# Nanobody design against a plasmid maintenance system killer protein

The target was the plasmid maintenance system killer protein of Posidoniimonas corsicana, or possibly one domain of it.

Target sequence: MEVRHVDSDLEDAERNPEYRGALDRKRLRDFRKVMNVLRQVSNETELLRFRSLNYERLKGKRKHEHSVRTNKQWRLIFEIEKRGGPNNNVLVIKGIEDYH

Starting nanobody, numbered sequentially along the chain: QVQLVESGGGLVQAGGSLRLSCAASERTSSLGMMGWFRQAPGKEREFVAAISASGRTTDYADSVKGRFTISRDNNKNTISLQMNSLKPEDTAVYYCAASRLHGLSVDEDTFKHWGQGTQVTVSS

Modelled complex:
Amino acid sequence: MEVRHVDSDLEDAERNPEYRGALDRKRLRDFRKVMNVLRQVSNETELLRFRSLNYERLKGKRKHEHSVRTNKQWRLIFEIEKRGGPNNNVLVIKGIEDYH
Amino acid sequence: QVQLVESGGGLVQAGGSLRLSCAASERTSSLGMMGWFRQAPGKEREFVAAISASGRTTDYADSVKGRFTISRDNNKNTISLQMNSLKPEDTAVYYCAASRLHGLSVDEDTFKHWGQGTQVTVSS
């Protein structure tokens, strides 16, 4: 899917092999692995095929947000911009949070 | 257990400047995103500015763009809000807020930790 970052540090973390910022090496590797999957899928419903990602829509006041797990402790938060077809949506990467 | 303490509020004339500070009881680098909100009497609390954990990305409410600057100093465990060209409509209680989100969001519900606020009054 098309991806847009709202945080330039996370964009740098995904794309820059010389990245030195907020994510340690383990979180960086897990983040990049998940971002590779997000860029490969045609739409968000395909994320359900990846059991380890535990794709879910958040609830309550956060129901516009979606998450995938990067590991047992951290999850990636994104929003979906609709563009007029199920394969044209854009993932807007909001950040990574501890979901415990 | 995270405590946020604002300072630097006060009375200032329209067109003047003021700098707010917020001290955190934890290292600001471990808190993730931080920001400022404000609430005028009888109004809902509104977003003012946010800064990412790294300090590389900022966002502002349209009403303050070009006048206010948020900054972050992780060595001092503080964030600041430089407020220039102040207007009477900027009069409010200003709250420091923090999230454990490593990213950027202007959504108030993402901010889990709040200070008690500091009064800013802009006289005409």

All structures and binding changes described here are computational predictions, not experimental observations.

## CDR3 and its surroundings

Step 1 put asparagine in place of Gly103 in the binder's CDR3, and predicted binding went down. The glycine had only grazed the target's Asp7, Leu10, Lys94 and Gly95, and the variant could not be placed on the target with confidence. Glycine needs little room and tolerates unusual backbone angles, and either property may have mattered here. The starting design remained the current lead.

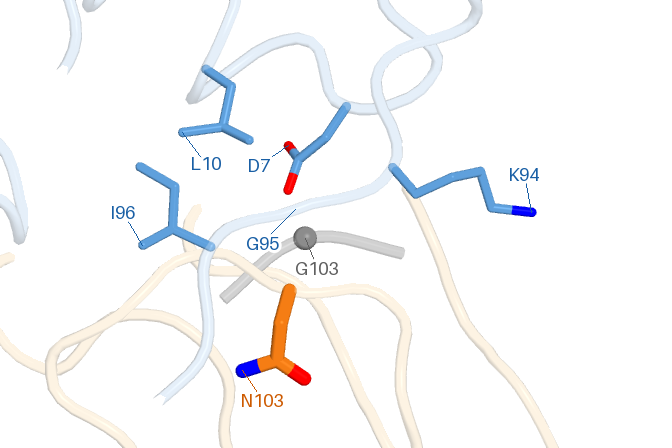
Asparagine in place of Gly103 near the target's Asp7, Leu10, Lys94 and Gly95, with the old side chain gray, the new one orange and target residues blue. Throughout, dashed lines are the polar contacts of just the one model drawn; a bond that most other predictions lack is treated as absent in the text.

Step 2, leucine in place of His102, was predicted to enhance affinity. The histidine had made a backbone-to-backbone hydrogen bond with the target's Ile96. Leucine kept that bond and also packed against the target's Ala22, which suggested that a nonpolar side chain suited this spot.

Elsewhere, the binder's Ser54 gained a hydrogen bond to the target's Asp9, and its Leu101 began packing on Ile96. The binder's Arg56 stopped packing on Asp9, and its Asp107 came close to the like-charged Glu65 of the target. This variant became the current lead.

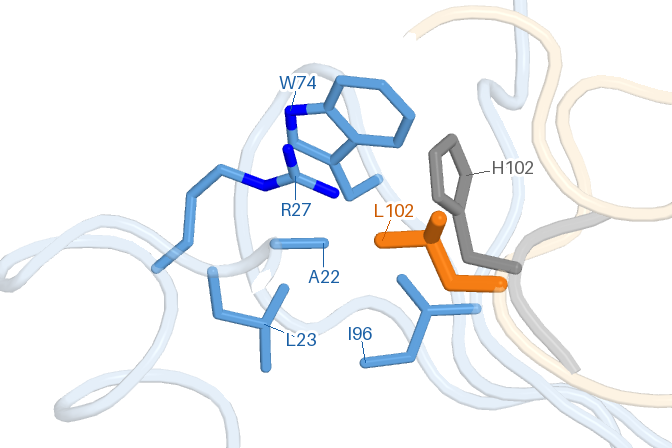
Leucine in place of His102, with the target's Ala22, Leu23, Arg27, Trp74 and Ile96.

In step 3, glutamate in place of Thr110 compromised predicted affinity. The threonine had brushed the target's Arg62, Glu65 and Glu97, and no reliable arrangement emerged for the variant. Although glutamate could in principle pair with the arginine, repulsion from the two acidic neighbours may have counted for more. The mutation was dropped.

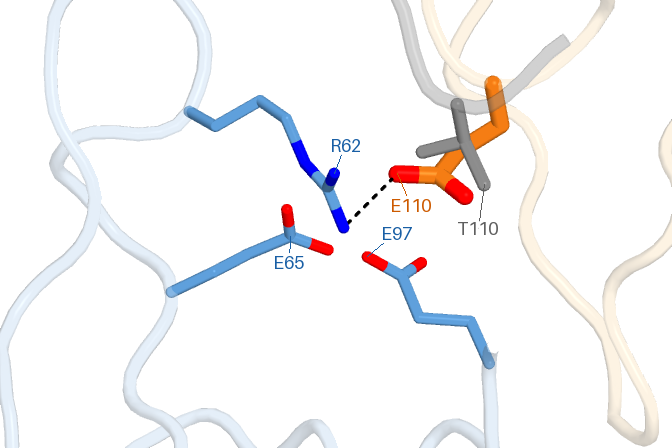
Glutamate in place of Thr110, with the target's Arg62, Glu65 and Glu97.

Step 4 tried isoleucine in place of Gly103, which greatly weakened the modelled interaction. The glycine's light contacts with the target's Asp7, Leu10, Lys94 and Gly95 gave way to an uncertain binding mode. A polar and a nonpolar replacement had now both fared poorly, pointing to space or backbone shape as the likely constraint. The glycine lay between the binder's Leu102 and Leu104, whose backbones bonded to the target's Ile96 and Lys94, so a distortion here could plausibly disturb both. Gly103 stayed.

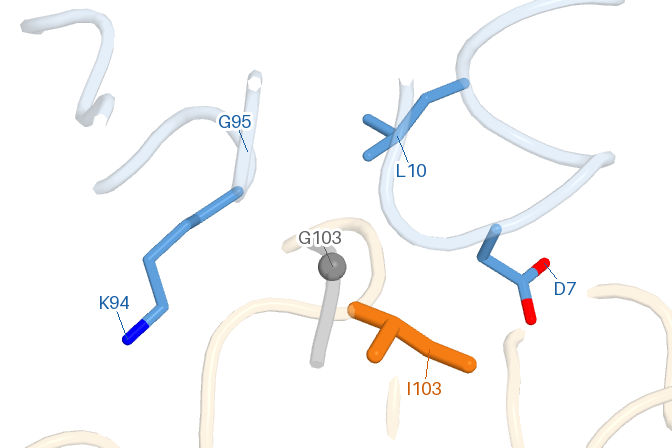
Isoleucine in place of Gly103, with the target's Asp7, Leu10, Lys94 and Gly95.

Step 5 combined asparagine in place of Gly103 with glutamate in place of Asp109, and the prediction was a large loss of affinity. In the current lead, Gly103 sat lightly against the same target residues as before, while Asp109 packed on the target's Lys61 and Arg62. The double mutant had no dependable placement. Asparagine had already been unfavorable alone in the starting design, but this step could not separate the two effects. Neither mutation was kept.

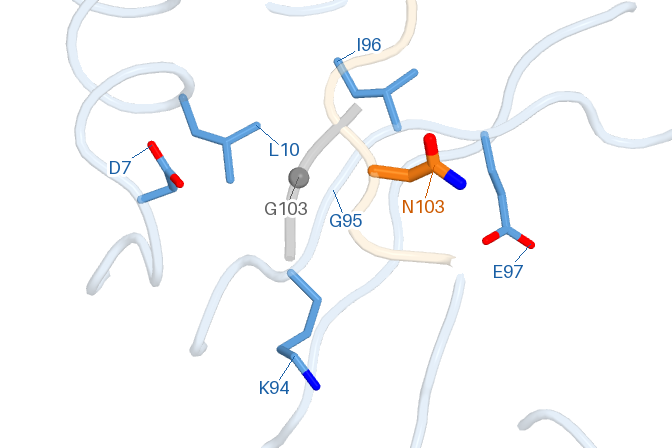
Asparagine in place of Gly103, with the target's Asp7, Leu10 and Lys94 through Glu97.

Step 6 introduced proline in place of Met33 in CDR1 and histidine in place of Leu102, and the computed complex appeared far less stable than the current lead. Met33 had no persistent contact with the target, whereas Leu102 had packed on the target's Ala22 and bonded to the backbone of Ile96. The variant's position on the target was unresolved.

Restoring histidine undid step 2, leaving proline as the only difference from the starting design, which did have a defined interface. Proline was therefore the likely source of the uncertainty, perhaps because it restricted the binder's backbone and removed an amide hydrogen. Both mutations were set aside.

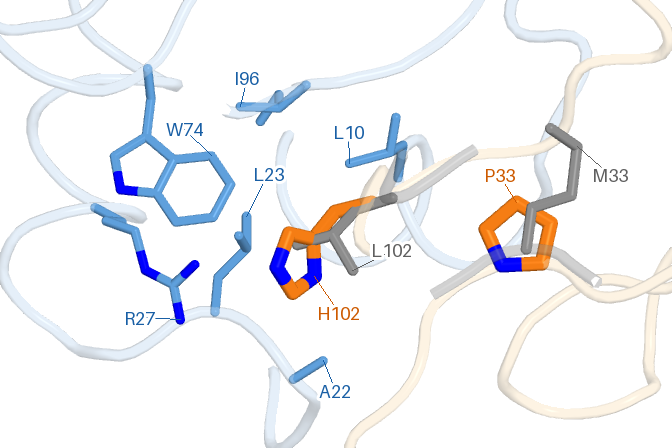
Histidine in place of Leu102 and proline in place of Met33, with target residues including Leu10, Ala22, Leu23 and Ile96.

With phenylalanine in place of Leu101 in step 7, predicted binding went up. The leucine had packed on the target's Gly95, Ile96 and Glu97. Phenylalanine kept Gly95 and Glu97, gave up Ile96, and reached Ile77 and Lys94. A strand glycine leaves the backbone exposed, and the flat ring probably covered that surface well while meeting the nonpolar parts of the surrounding side chains. The variant became the current lead.

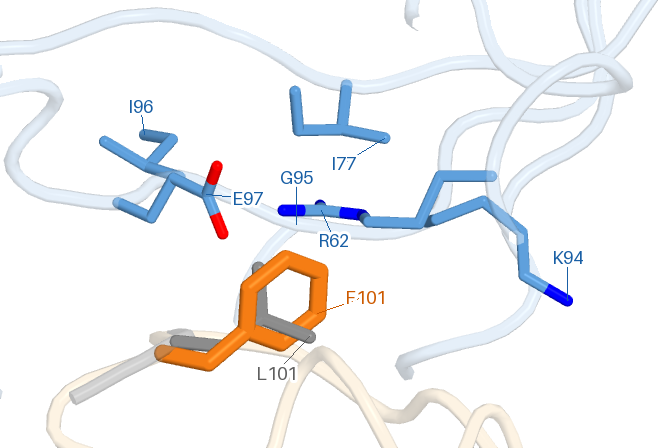
Phenylalanine in place of Leu101, with the target's Arg62, Ile77 and Lys94 through Glu97.

Step 8, tyrosine in place of Phe101, was roughly neutral for predicted affinity. Like phenylalanine, tyrosine packed on the target's Lys94, Gly95 and Glu97. It added a hydrogen bond to the backbone of Gly95 but lost the packing on Ile77. These changes may have offset each other, and the site seemed to accept either ring. Phe101 was retained.

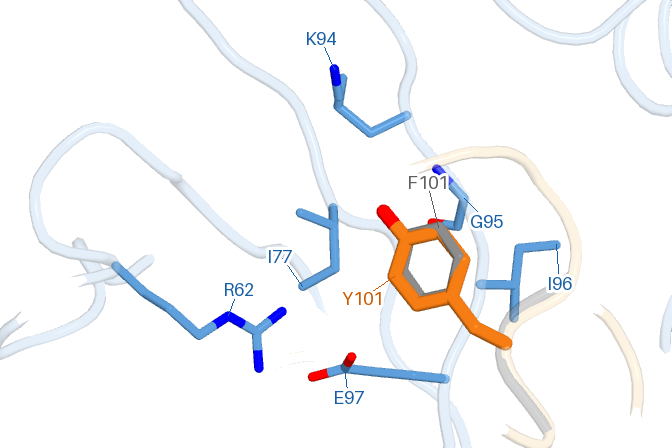
Tyrosine in place of Phe101, with the target's Arg62, Ile77 and Lys94 through Glu97.

## CDR2 at Asp7 to Asp9, and CDR3 at Lys61

In step 9, leucine in place of Thr57 in the binder's CDR2 severely compromised predicted affinity. The threonine had packed on the target's Asp7, hydrogen-bonded to Asp7 and Ser8, and also bonded to the backbone of Ser8, where a target loop ran into a helix. The leucine variant had no trustworthy binding mode. Leucine is larger and lacks a hydroxyl, so both crowding and lost hydrogen bonds were plausible causes. It was not carried forward.

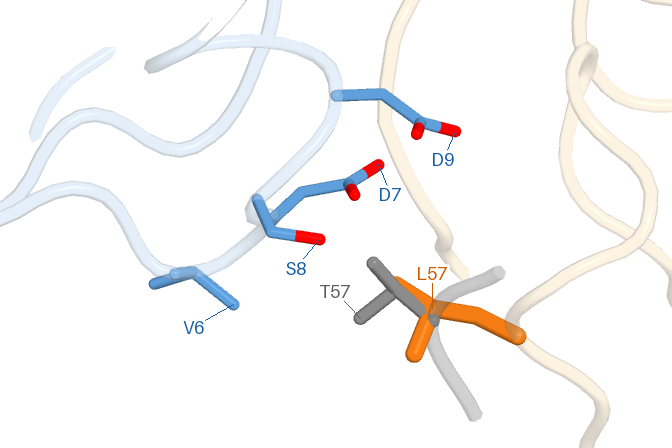
Leucine in place of Thr57, with the target's Val6, Asp7, Ser8 and Asp9.

Step 10 placed valine in place of Thr57, which weakened the modelled interaction. Valine still packed on the target's Asp7, but the hydrogen bonds to Asp7 and Ser8 were gone. Because valine has nearly the shape of threonine, with a methyl where the hydroxyl was, this was good evidence that the hydroxyl itself contributed. The milder loss than with leucine suggested that size mattered too. Thr57 stayed.

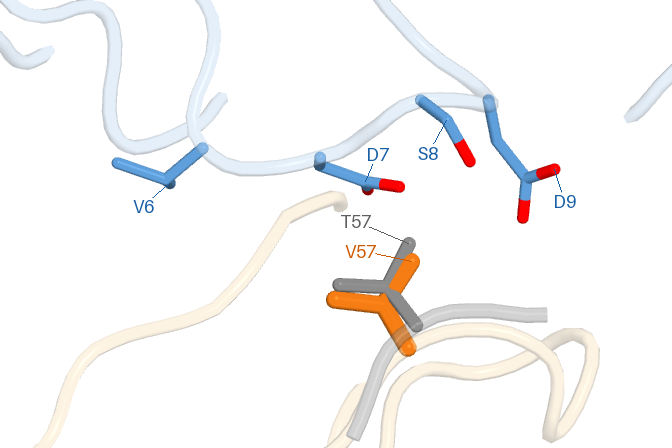
Valine in place of Thr57, with the target's Val6, Asp7, Ser8 and Asp9.

Step 11 returned to CDR3 with glutamate in place of Asp109 alone, and predicted affinity was about level with the current lead. Aspartate had packed on the target's Lys61 and Arg62, while glutamate packed only on Lys61. The binder's Lys112 also no longer sat close to the like-charged Arg62. The longer acid brought no net benefit and was not kept, but its neutrality made asparagine the more likely cause of the loss in step 5.

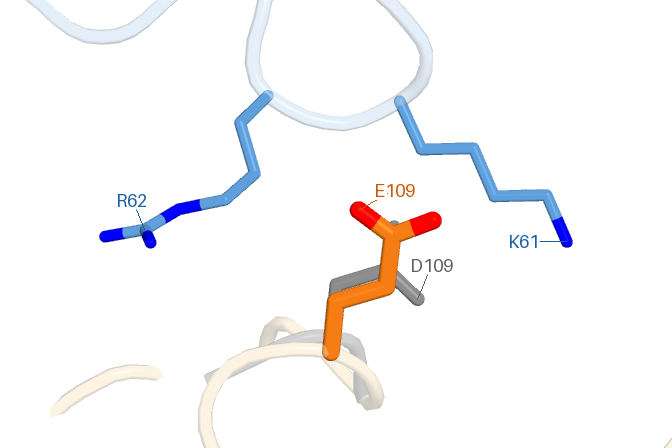
Glutamate in place of Asp109, with the target's Lys61 and Arg62.

Carrying tyrosine in place of Thr57 in step 12, the computed complex appeared far less stable than the current lead. Threonine's packing and hydrogen bonds at the target's Asp7 and Ser8 were replaced by an arrangement too uncertain to interpret. Tyrosine does have a hydroxyl, but holds it at the far end of a bulky ring, probably well beyond the position this site required. The mutation was discarded.

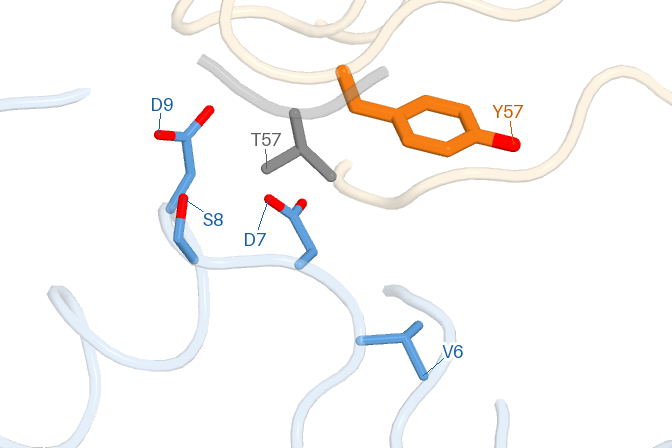
Tyrosine in place of Thr57, with the target's Val6, Asp7, Ser8 and Asp9.

With aspartate in place of Ser54 in step 13, predicted binding fell sharply. The serine had hydrogen-bonded to the target's Asp9, and the mutation instead set a negative charge beside that acid. The binder's Thr57 also lost its hydrogen bond to Asp7, so the repulsion may have unsettled the neighbouring CDR2 contacts. The binder's Lys112 was no longer near the target's Arg62, but any relief there evidently did not compensate. Ser54 was retained.

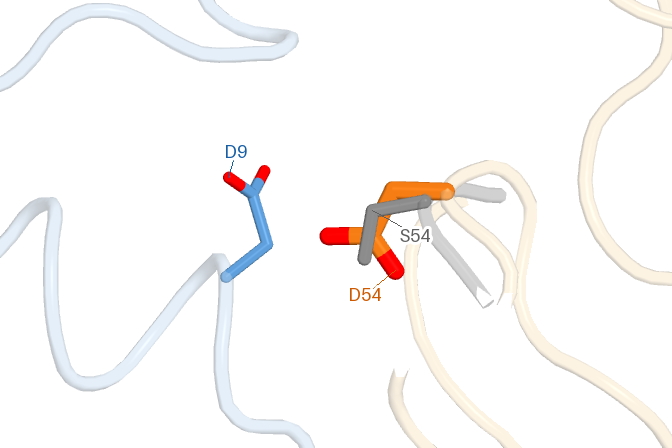
Aspartate in place of Ser54, with the target's Asp9.

Step 14, arginine in place of Thr57, was predicted to reduce affinity greatly. Where threonine had bonded to the target's Asp7 and Ser8, the variant could not be positioned reliably. A positive charge might seem well matched to the target's Asp7 and Asp9, but arginine fared much like leucine and tyrosine. Together with valine, these results suggested that the site wanted a compact side chain with a hydroxyl near the backbone. The current lead was unchanged.

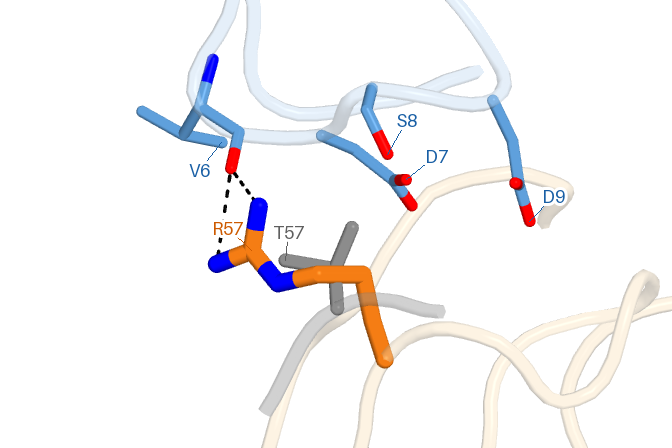
Arginine in place of Thr57, with the target's Val6, Asp7, Ser8 and Asp9.

## CDR3 at Arg62, and CDR1

Step 15 paired alanine in place of Asp109 with valine in place of Thr110, and the pair boosted predicted affinity. Aspartate had packed on the target's Lys61 and Arg62, whereas alanine packed on Arg62 only. Threonine had by now been grazing the target's Arg62 and Glu97, and valine grazed Arg62 and Glu65.

These small shifts did not explain the gain. Removing polar groups that made no salt bridge or hydrogen bond to the target may have lowered the cost of shedding water. Neither mutation was tried alone, so neither could be credited separately, and both entered the current lead.

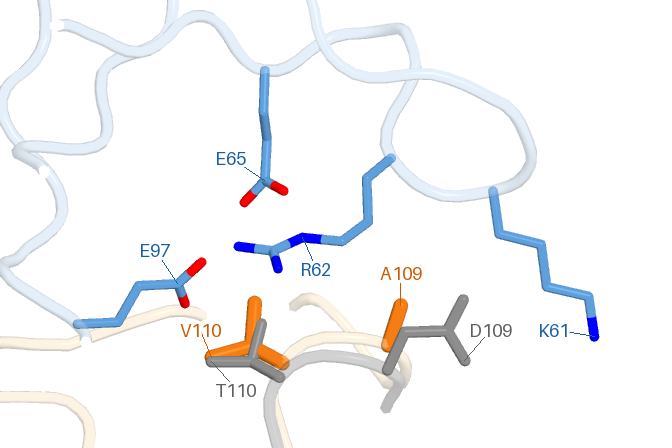
Alanine in place of Asp109 and valine in place of Thr110, with the target's Lys61, Arg62, Glu65 and Glu97.

Step 16 put leucine in place of Met33, which strengthened the modelled interaction. Neither residue made lasting contact with the target, so the contacts offered no explanation. Given the earlier result with proline, this position may have acted indirectly, by supporting the binder's own loops. The mutation was kept.

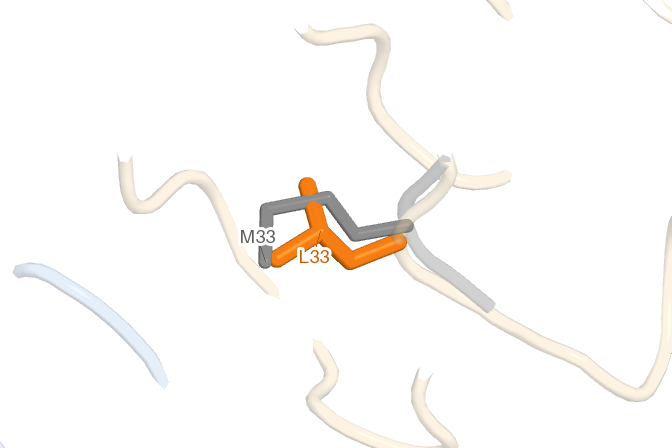
Leucine in place of Met33, with no target residue near enough to be drawn.

## The resulting complex

The best design overall was the lead after step 16, carrying Leu33, Phe101, Leu102, Ala109 and Val110. It was predicted to bind far better than the starting nanobody, although confidence in its modelled interface was only moderate.

Final sequence: QVQLVESGGGLVQAGGSLRLSCAASERTSSLGLMGWFRQAPGKEREFVAAISASGRTTDYADSVKGRFTISRDNNKNTISLQMNSLKPEDTAVYYCAASRFLGLSVDEAVFKHWGQGTQVTVSS

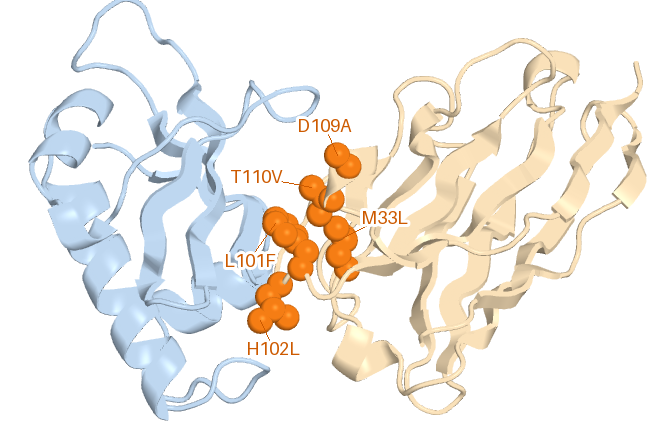
The whole final complex, with the target pale blue, the binder pale orange and the side chains that differ from the start as orange spheres.

## What the predictions favored against this target

Along the target's strand from Lys94 to Glu97, the predictions favored an aromatic ring at binder position 101, with phenylalanine and tyrosine about equal. They favored leucine at 102, against the target's Ala22, and glycine at 103. The backbones of binder residues 102 and 104 bonded to the target's Ile96 and Lys94, and that geometry appeared worth preserving.

At the target's acidic patch from Asp7 to Asp12, they favored small hydroxyl-bearing side chains, namely the binder's Ser54 and Thr57. The binder's Arg56 formed salt bridges with the target's Asp9 and Asp12, although it was never varied. Near the target's Arg62, the uncharged pair Ala109 and Val110 was preferred, and away from the contact surface, leucine was preferred at binder position 33.

The predictions argued against an acid at binder position 54 or 110, asparagine or isoleucine at 103, bulk or loss of the hydroxyl at 57, and probably proline at 33. Like charges remained close at the binder's Asp107, beside the target's Glu65 and Glu79, and at its Lys112, beside Arg62. Whether relieving them would improve predicted binding was not directly tested.